# Designing a Nanobody Against an Acidic, Grooved Beta-Sandwich

Glu103 of the target is the most distinctive residue of this site: an acidic side chain in a loop, beside the greasy surface of Val44, Ile46 and Ala95. Glu48, Glu50, Glu53 and Glu54 add more negative charge nearby. In the starting model, the binder's Arg50 and Arg99 both form salt bridges with Glu103.

The target is the LtfC/p132/Gp6 beta-sandwich domain-containing protein, and the binder is a nanobody. Every structure here is a computed model, and a calculation, not an experiment, judged whether each change helps, hurts or leaves binding alone. Whether any design really binds is unknown. Numbering runs sequentially along each chain, so it differs from standard antibody schemes.

Target sequence: MASVQNLFDPTVQRALPLSKGGDLRFSVIDDRTDPPTPWPAGTVGIAEIENGEELLVFNGELIEGRLDFVLNNERTDAVPATTTKNKVRWTLRIAFASDPTTEIPVYEGPIYRGPYG

Starting nanobody, the first template: EVQLVESGGGLVQAGGSLRLSCAASGRTFSLSSMGWFRQAPGKERTFVARIFVAIGSTYYADSVKGRFTISRDNAKNTVYLQMNSLKPEDTAIYYCAARGRRNSDGTFNYWGQGTQVTVSS

Predicted structure:
């Protein structure tokens, strides 16, 4: 059985940049082709921040073939940056209606905060 | 560890309804989704329905769309499969399944023992 990850790139290691008082807004597109391939109808995108046993979950909104995420500051302001002491991390996964038994991890990594929080 | 226990199977006439339940226990925080599969005698286990635990989105096999509904109770440790307009071809052992959040291959890795559903014509 081929891994679902082999249908796309391996999980991309990427820091999630949070800023106190600011929403984080980004889109996930399939840009392995030019022009990018739209995500199929029914695609689910899930971004999660794990802080110990606390879990923050954000749905991607599928708009015009891309997954748009808004990580609002009311929920993220309390999330610390990842350090050797703080093992907080985030992930982003996608699932397709055509393959409903599998979730595809796309991104994972630490939480980054700049010098002002 | 997560344990899954199904209930609600039985014998029902074609056109009837049945509701299956699956209670999850143990480290249920670690689950990303729960779902139902079924296996008819001599056939491979096939997907029926899935609910993503945190967001509530659902997927269904084409053969059950419009007839079956997966749902989760407010405690978020029990999922249900409401099966309406049952047909003899729905006869199978129904398995509850769950996916652990950190399962690296992305598939369902926790399974119940199954509950028999028999639809008579």
């Amino acid at each position: 059985m081929a891994s679902v990850q082999n249908l796309f790139d391996p999980t991309v290691q990427r820091a999630l940049p949070l800023s106190k008082g600011g929403d984080l807004r980004f889109s996930v597109i399939d840009d392995r082709t030019d022009p990018p391939t739209p995500w199929p109808a029914g695609t689910v995108g899930i971004a999660e921040i794990e802080n110990g046993e606390e879990l923050l979950v954000f749905n991607g909104e599928l708009i015009e073939g891309r997954l748009d995420f808004v990580l609002n500051n009311e929920r993220t302001d309390a999330v610390p940056a990842t350090t050797t002491k703080n093992k907080v991390r985030w992930t982003l996964r996608i699932a397709f209606a055509s393959d409903p038994t599998t979730e595809i991890p796309v991104y994972e990594g630490p939480i980054y905060r700049g010098p002002y929080g | 560890e997560v344990q899954l226990v199904e209930s609600g199977g039985g014998l029902v006439q074609a056109g009837g309804s049945l509701r299956l339940s699956c209670a999850a226990s143990g480290r249920t925080f670690s689950l990303s989704s729960m779902g139902w599969f079924r296996q008819a005698p001599g056939k491979e286990r096939t997907f029926v329905a899935r609910i993503f635990v945190a967001i509530g989105s659902t997927y269904y096999a084409d053969s059950v769309k419009g007839r079956f509904t997966i749902s989760r109770d407010n405690a978020k440790n029990t999922v249900y499969l409401q099966m309406n307009s049952l047909k003899p071809e729905d006869t199978a052992i129904y398995y509850c399944a769950a996916r652990g959040r950190r399962n690296s291959d992305g598939t369902f890795n926790y399974w119940g023992q199954g509950t028999q559903v028999t639809v008579s014509s």

## CDR3 over the acidic strand and Thr101

Problem: Arg101 and Phe108 both sit in the binder's CDR3. What happens with R101N/F108E?

Solution: The mutant ranks far lower, so the template stays. In the template, Arg101 forms a salt bridge with target Glu48 and Phe108 packs against Thr101. The mutant has no reliably modelled pose, so its new contacts are unknown. A likely reason is charge: one replacement removes a positive group and the other adds a negative one near an acidic site.

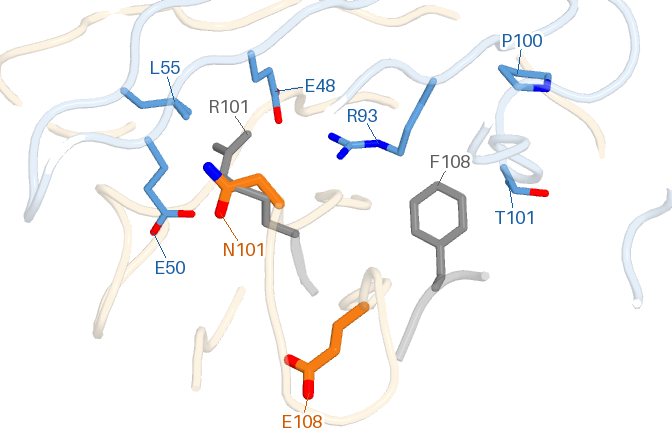
R101N and F108E in CDR3, with target residues Glu48, Glu50, Leu55, Arg93, Pro100 and Thr101; the old side chains are gray, the new ones orange and the target's blue. The close-ups each come from a single predicted structure, whose polar contacts are dashed; the text follows the consensus of the predictions, so the two can differ.

## The centre of CDR2

Problem: Arg50 and Phe52 lie in CDR2. Can they shrink to small polar residues, R50S/F52T?

Solution: The calculation disfavors this mutant, and the template is kept. Arg50 bridges Glu103 and hydrogen-bonds to the backbone of Pro100, while Phe52 packs on Ile46, Ala95 and Glu103. The replacements probably give up both charge and greasy bulk, though the mutant's own placement is too uncertain to read.

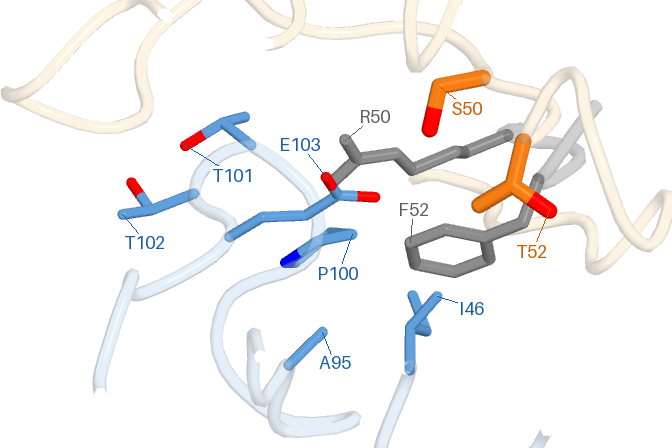
R50S and F52T in CDR2, with target residues Ile46, Ala95, Pro100, Thr101, Thr102 and Glu103.

Problem: Would a longer polar residue and a greasy one serve better at the same positions, as in R50Q/F52V?

Solution: This mutant is much less likely to bind, by the model, and the template is unchanged. Glutamine is polar but uncharged, so it cannot replace the salt bridge to Glu103. Valine is greasy but smaller than phenylalanine. Those losses may explain the result, but again no dependable pose shows what replaces the old contacts.

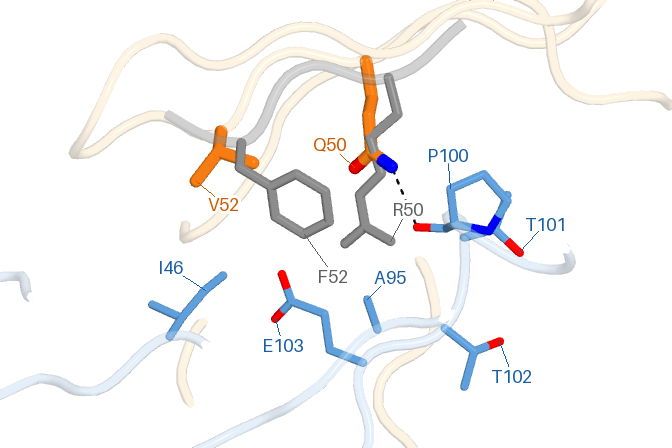
R50Q and F52V in CDR2, with target residues Ile46, Ala95, Pro100, Thr101, Thr102 and Glu103.

Problem: Tyr59 sits at the far end of CDR2, and Phe108 in CDR3. How does Y59L/F108N fare?

Solution: It ranks lower, and the template holds. Tyr59 packs along Val44, Ala95, Phe96, Ala97 and Pro100, and its side chain hydrogen-bonds to the backbone of Gly42 and Ala95. Leucine is greasy but has no hydroxyl for such bonds, a plausible cost. Asparagine also gives up the aromatic ring that met Thr101. The mutant's pose is unclear, and the two effects cannot be separated.

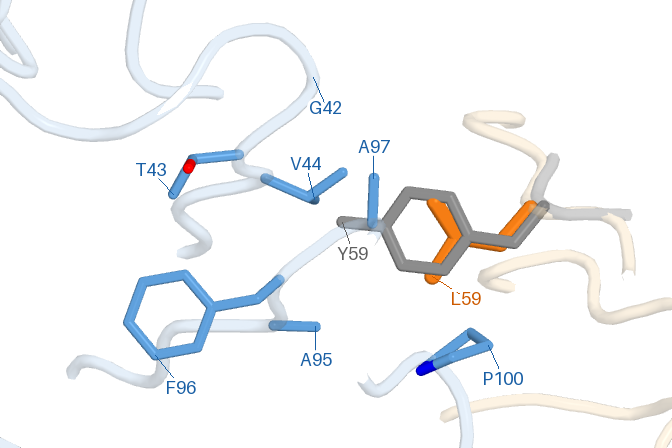
Y59L in CDR2, with target residues Gly42, Thr43, Val44, Ala95, Phe96, Ala97 and Pro100.

Problem: What if CDR2 takes R50Y and I55T while CDR3 takes R101Y?

Solution: The mutant is predicted to be strongly deleterious, so it is set aside. Two arginines that bridge Glu103 and Glu48 become uncharged tyrosines, and Ile55, which packs on Ile46 and Asn59, becomes smaller and more polar. Lost positive charge is the likeliest common thread, but without a trustworthy pose this remains an inference.

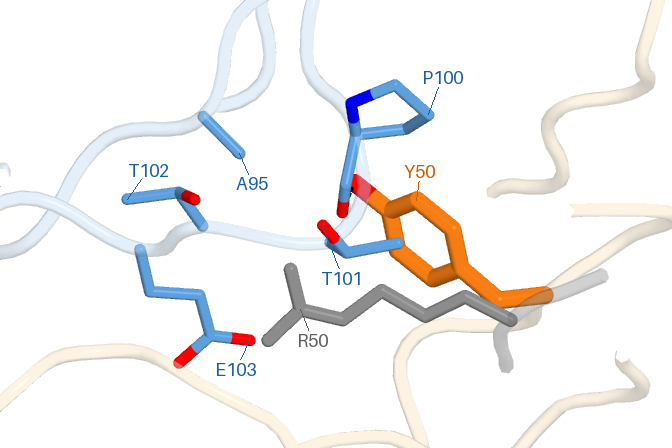
R50Y in CDR2, with target residues Ala95, Pro100, Thr101, Thr102 and Glu103.

## The rim of CDR2

Problem: Ala54 and Ser57 lie on the outer part of CDR2, and Ser104 in CDR3. What does A54K/S57P/S104K do?

Solution: The mutant ranks far higher and becomes the new template. Lys54 still packs on Val57, as Ala54 did, while Pro57 now packs on Val44, which Ser57 only grazed. Position 104 has no steady target contact before or after. Elsewhere, Arg101 gains a salt bridge with Glu50, Arg50 and Tyr59 gain hydrogen bonds to the backbone of Thr102 and Ala97, and Phe29 loses its packing on Glu53. Added positive charge near an acidic surface may help, but no replacement can be credited alone.

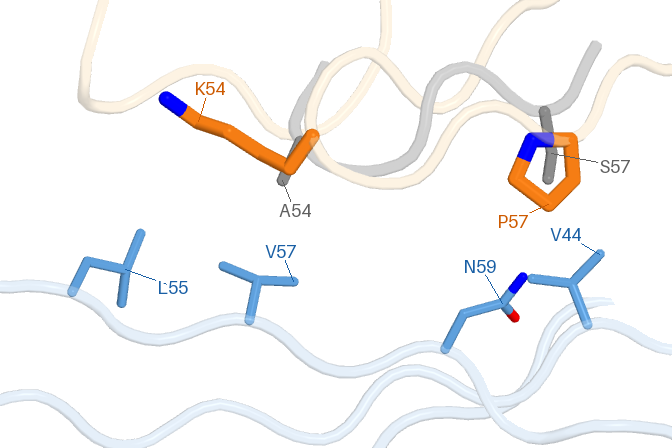
A54K and S57P in CDR2, with target residues Val44, Leu55, Val57 and Asn59.

Problem: From this template, how does K54R/Y59L in CDR2 with R99T in CDR3 perform?

Solution: It is strongly disfavored by the calculation, and the template remains. Arg54 packs on Leu55 as well as Val57, so contact there is not lost. Leu59, however, keeps only Ala97 and Pro100 and loses every side-chain hydrogen bond to the target backbone. Thr99 loses the salt bridge to Glu103. Missing polar contacts are the probable reason, with the shares unknown.

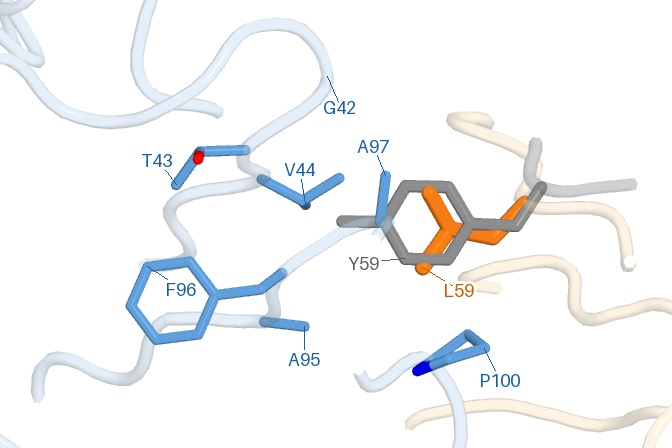
Y59L in CDR2, with target residues Gly42, Thr43, Val44, Ala95, Phe96, Ala97 and Pro100.

## CDR3 beside Arg93 and Glu103

Problem: Arg99 and Arg102 are both in CDR3. Can they become uncharged, as R99L/R102P?

Solution: The mutant ranks higher and becomes the template. Leu99 still packs on Glu103 but gives up its salt bridge, and Pro102 gives up one with Glu50. On the other side of the ledger, Arg99 had sat close to the target's Arg93, and relief of that repulsion may outweigh the losses. Phe29 regains packing on Glu53, while Phe52 no longer packs on Glu103.

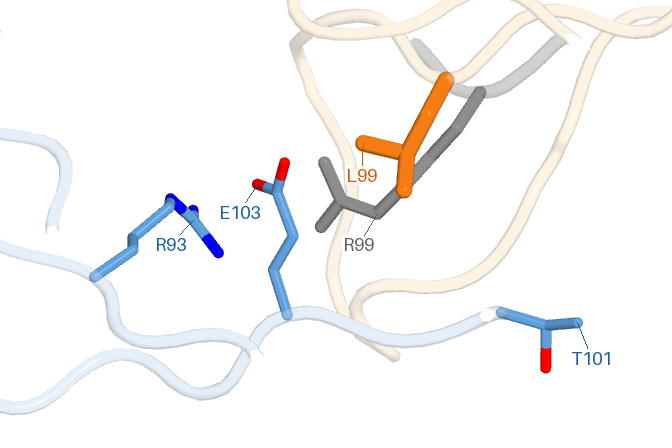
R99L in CDR3, with target residues Arg93, Thr101 and Glu103.

## CDR1 beside Glu53 and Glu54

Problem: Phe29 sits in CDR1 and Lys54 in CDR2. Is F29S/K54Y an improvement?

Solution: No; the mutant is less likely to bind, by the model, and the template stands. Ser29 trades packing on Glu53 for a hydrogen bond to that residue's backbone, and Tyr54 still packs on Val57. Contacts are largely kept, so they don't fully explain the drop; lost aromatic bulk and lost positive charge are possible contributors.

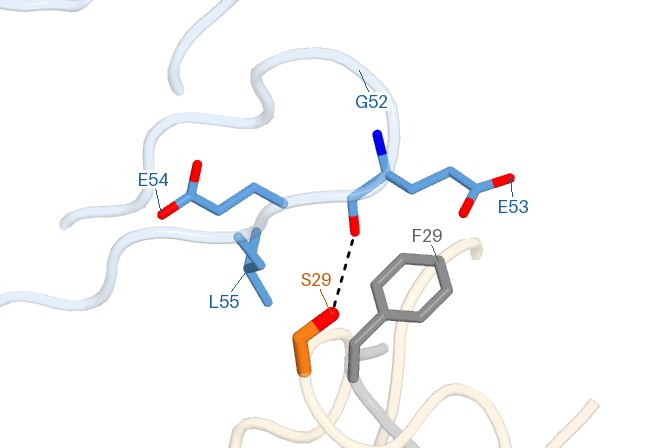
F29S in CDR1, with target residues Gly52, Glu53, Glu54 and Leu55.

Problem: What about F29S/L31I in CDR1 with K54E in CDR2?

Solution: This mutant ranks far lower and is not carried forward. Ser29 loses the packing on Glu53 and only brushes Leu55, and Glu54 of the binder has just slight contact with Val57. Position 31 has no steady contact either way. Swapping a positive for a negative side chain near an acidic target is a likely penalty.

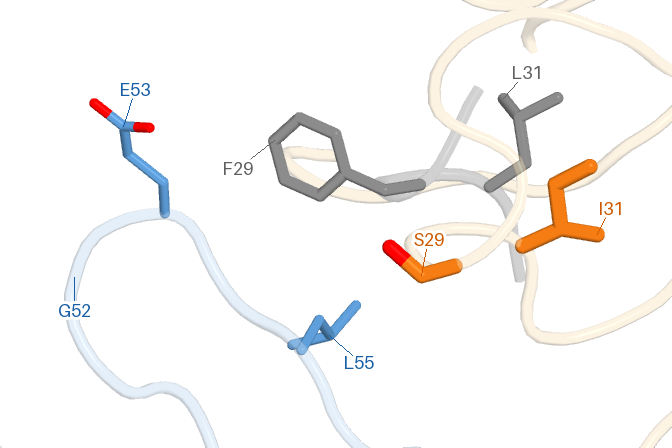
F29S and L31I in CDR1, with target residues Gly52, Glu53 and Leu55.

Problem: Now Phe29 becomes charged and Phe52 becomes a larger aromatic: F29R/F52W. What follows?

Solution: The pair is predicted to be beneficial and becomes the template. Arg29 forms salt bridges with Glu53 and Glu54. Trp52 keeps the packing on Val44, Ile46 and Ala95 and adds a hydrogen bond to Glu103. Ser32 moves its hydrogen bond from Glu103 to Glu48, and Leu99 loses its packing on Glu103. Matched charge and a larger aromatic ring both suit the site, but their shares are unresolved.

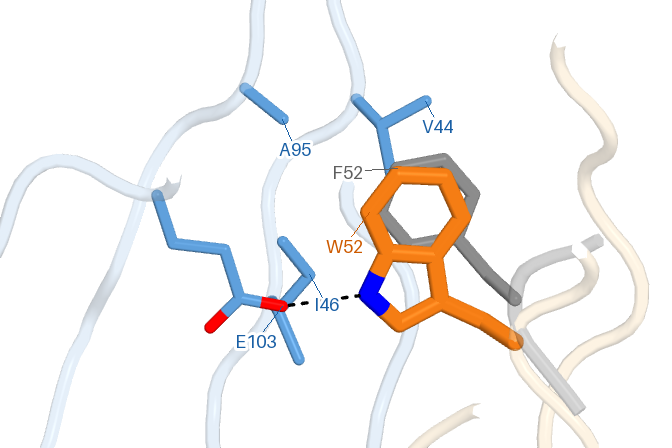
F52W in CDR2, with target residues Val44, Ile46, Ala95 and Glu103.

Problem: How does S32W in CDR1, I55V in CDR2 and N103R in CDR3 compare?

Solution: The calculation ranks it far below the template, which is retained. Ser32 hydrogen-bonds to Glu48, Ile55 packs on Ile46, Val57, Phe58 and Asn59, and Asn103 lightly touches Arg93. Bulky tryptophan may not fit at 32, and an arginine at 103 may repel Arg93, but the pose is too uncertain to decide.

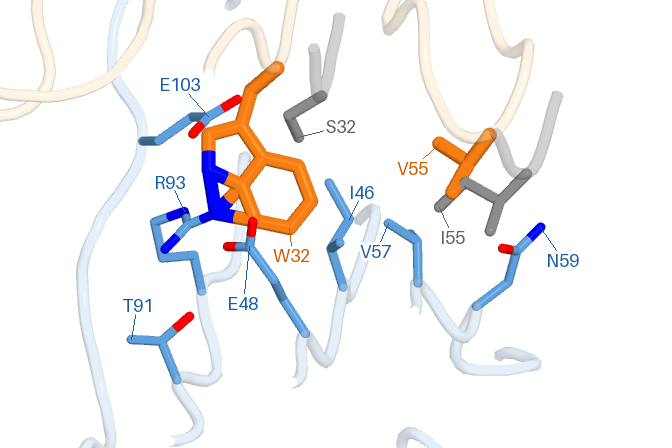
S32W and I55V, with target residues Ile46, Glu48, Val57, Asn59, Thr91, Arg93 and Glu103.

## CDR1, CDR2 and CDR3 across the glutamates

Problem: Arg27 is in CDR1 and Arg101 in CDR3. Can both go uncharged, as R27Y/R101M?

Solution: The mutant is predicted to be deleterious, and the template stays. Tyr27 still packs on Glu53 but loses its salt bridge. Met101 keeps packing on Arg93 and loses the bridges to Glu48 and Glu103. New contacts from Ser32 to Arg93 and from Leu99 to Glu103 evidently do not compensate, probably because positive charge is gone.

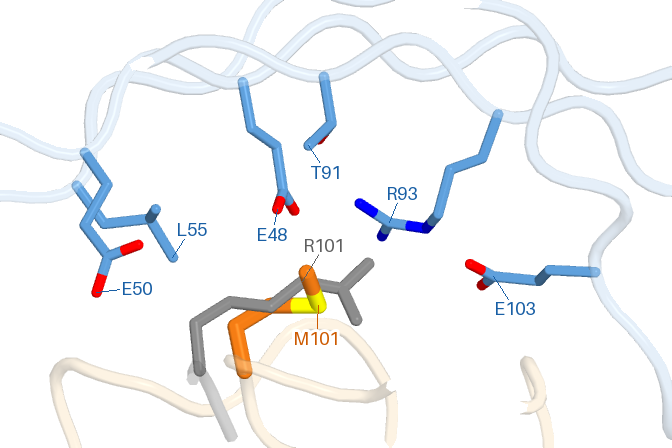
R101M in CDR3, with target residues Glu48, Glu50, Leu55, Thr91, Arg93 and Glu103.

Problem: What does R29K in CDR1 do alongside P57G/Y59L in CDR2?

Solution: It ranks lower, leaving the template in place. Lys29 merely skims Glu53, Glu54 and Leu55, Gly57 loses Val44, and Leu59 keeps much of its packing but none of its hydrogen bonds to the target backbone. The smaller, less polar side chains in CDR2 plausibly cost binding, though the three replacements are not separated.

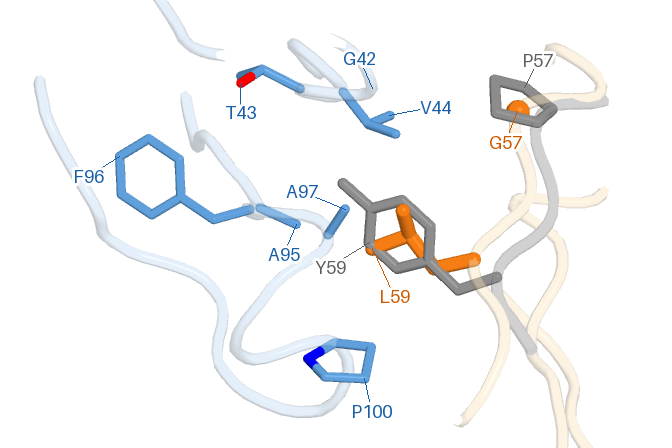
Y59L and P57G in CDR2, with target residues Gly42, Thr43, Val44, Ala95, Phe96, Ala97 and Pro100.

Problem: Does R29K do better when CDR3 regains an arginine through P102R?

Solution: The model disfavors this one too, and it is dropped. Arg102 does form a salt bridge with Glu50, but Lys29 loses those with Glu53 and Glu54, and Arg27 loses its own with Glu53. Lysine carries the same charge as arginine, so charge alone does not seem to secure the contacts at 29.

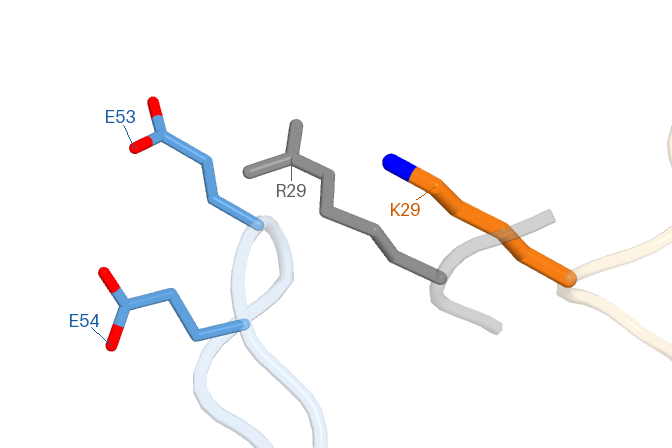
R29K in CDR1, with target residues Glu53 and Glu54.

Problem: And R29S in CDR1 with K54Y in CDR2?

Solution: The mutant is much less likely to bind, by the model, so the template is untouched. Ser29 retains only glancing contact with Glu53 and Leu55, and Tyr54 packs on Val57 but no longer on Leu55. Two positive charges vanish beside the glutamates, which is the simplest explanation.

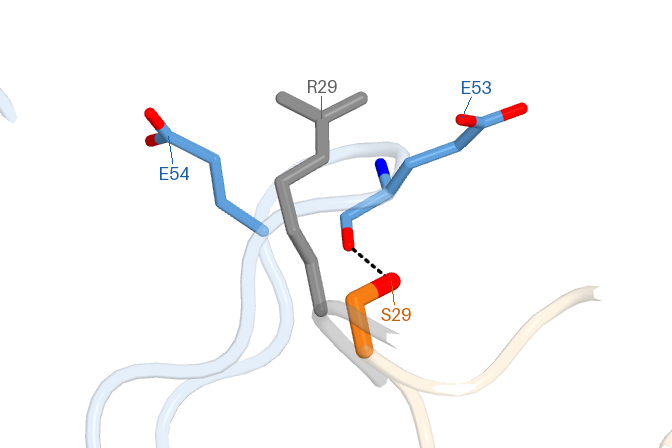
R29S in CDR1, with target residues Glu53 and Glu54.

Problem: Are conservative swaps tolerated, with Y59W in CDR2 and R101K in CDR3?

Solution: They rank far lower together, and the template is kept. Trp59 preserves the packing but, of the backbone hydrogen bonds, only the one to Gly42. Lys101 bridges Glu48 and Glu50 but not Glu103, and Arg27 and Arg29 lose salt bridges with Glu53 and Glu54 respectively. The weaker polar network may be responsible.

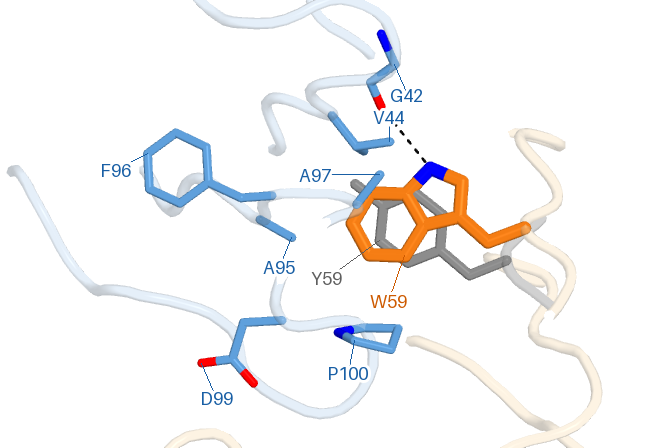
Y59W in CDR2, with target residues Gly42, Val44, Ala95, Phe96, Ala97, Asp99 and Pro100.

Problem: Finally for these loops, what of R27V in CDR1 with R101Y/F108W in CDR3?

Solution: This mutant is strongly disfavored by the calculation and is not adopted. Arg27 and Arg101 lose their charge, and with it their salt bridges to Glu53, Glu48 and Glu103. Phe108 becomes a larger aromatic where it packed on Thr101. Lost charge is the likely main cost, but no confident placement exists to test that.

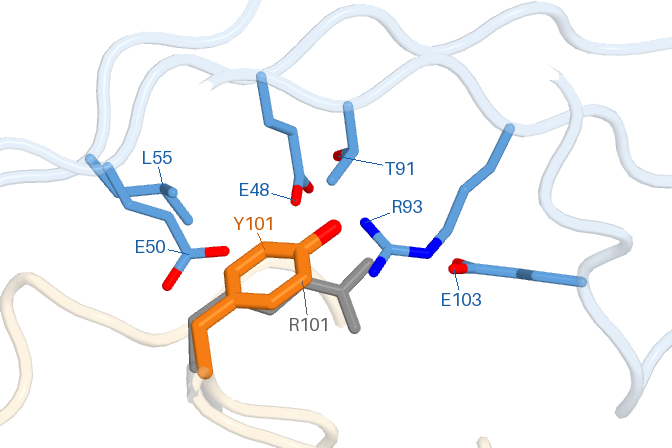
R101Y in CDR3, laid onto the earlier design's pose, with target residues Glu48, Glu50, Leu55, Thr91, Arg93 and Glu103.

## The whole interface

The best design is the template made by F29R/F52W, which also carries A54K, S57P, S104K, R99L and R102P. It is predicted to rank far above the starting nanobody, with a confidently modelled interface.

Final nanobody sequence: EVQLVESGGGLVQAGGSLRLSCAASGRTRSLSSMGWFRQAPGKERTFVARIWVKIGPTYYADSVKGRFTISRDNAKNTVYLQMNSLKPEDTAIYYCAALGRPNKDGTFNYWGQGTQVTVSS

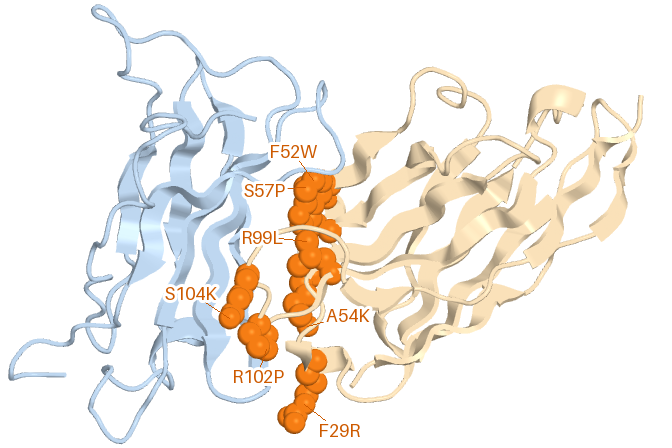
The whole final complex, with the target pale blue, the binder pale orange and the side chains that differ from the start shown as orange spheres.

## What this target wants from a binder

The predictions favor positive charge placed against particular glutamates: Arg27 and Arg29 by Glu53 and Glu54, Arg50 by Glu103, and Arg101 by Glu48 and Glu103. Every mutant that changes one of these arginines ranks lower, including those with lysine at 29 or 101, though always alongside other replacements. More arginine is not automatically better: the template improves when 99 and 102 become leucine and proline, and position 99 lies near the target's Arg93.

Between the charges, the site favors a large aromatic at 52, over Val44, Ile46 and Ala95; tryptophan is in the best design, while threonine and valine appear only in lower-ranked mutants. Tyrosine suits 59, where it combines packing with hydrogen bonds to the target backbone; neither leucine nor tryptophan keeps all of both. Isoleucine at 55, proline at 57 and phenylalanine at 108 are the safer choices on present evidence, as is lysine at 54.

What to avoid is negative charge facing the glutamates, small or uncharged stand-ins for the key arginines, and loss of the tyrosine at 59. Because replacements were always tested in groups, these lessons are best treated as hypotheses for single changes and, ultimately, for experiment.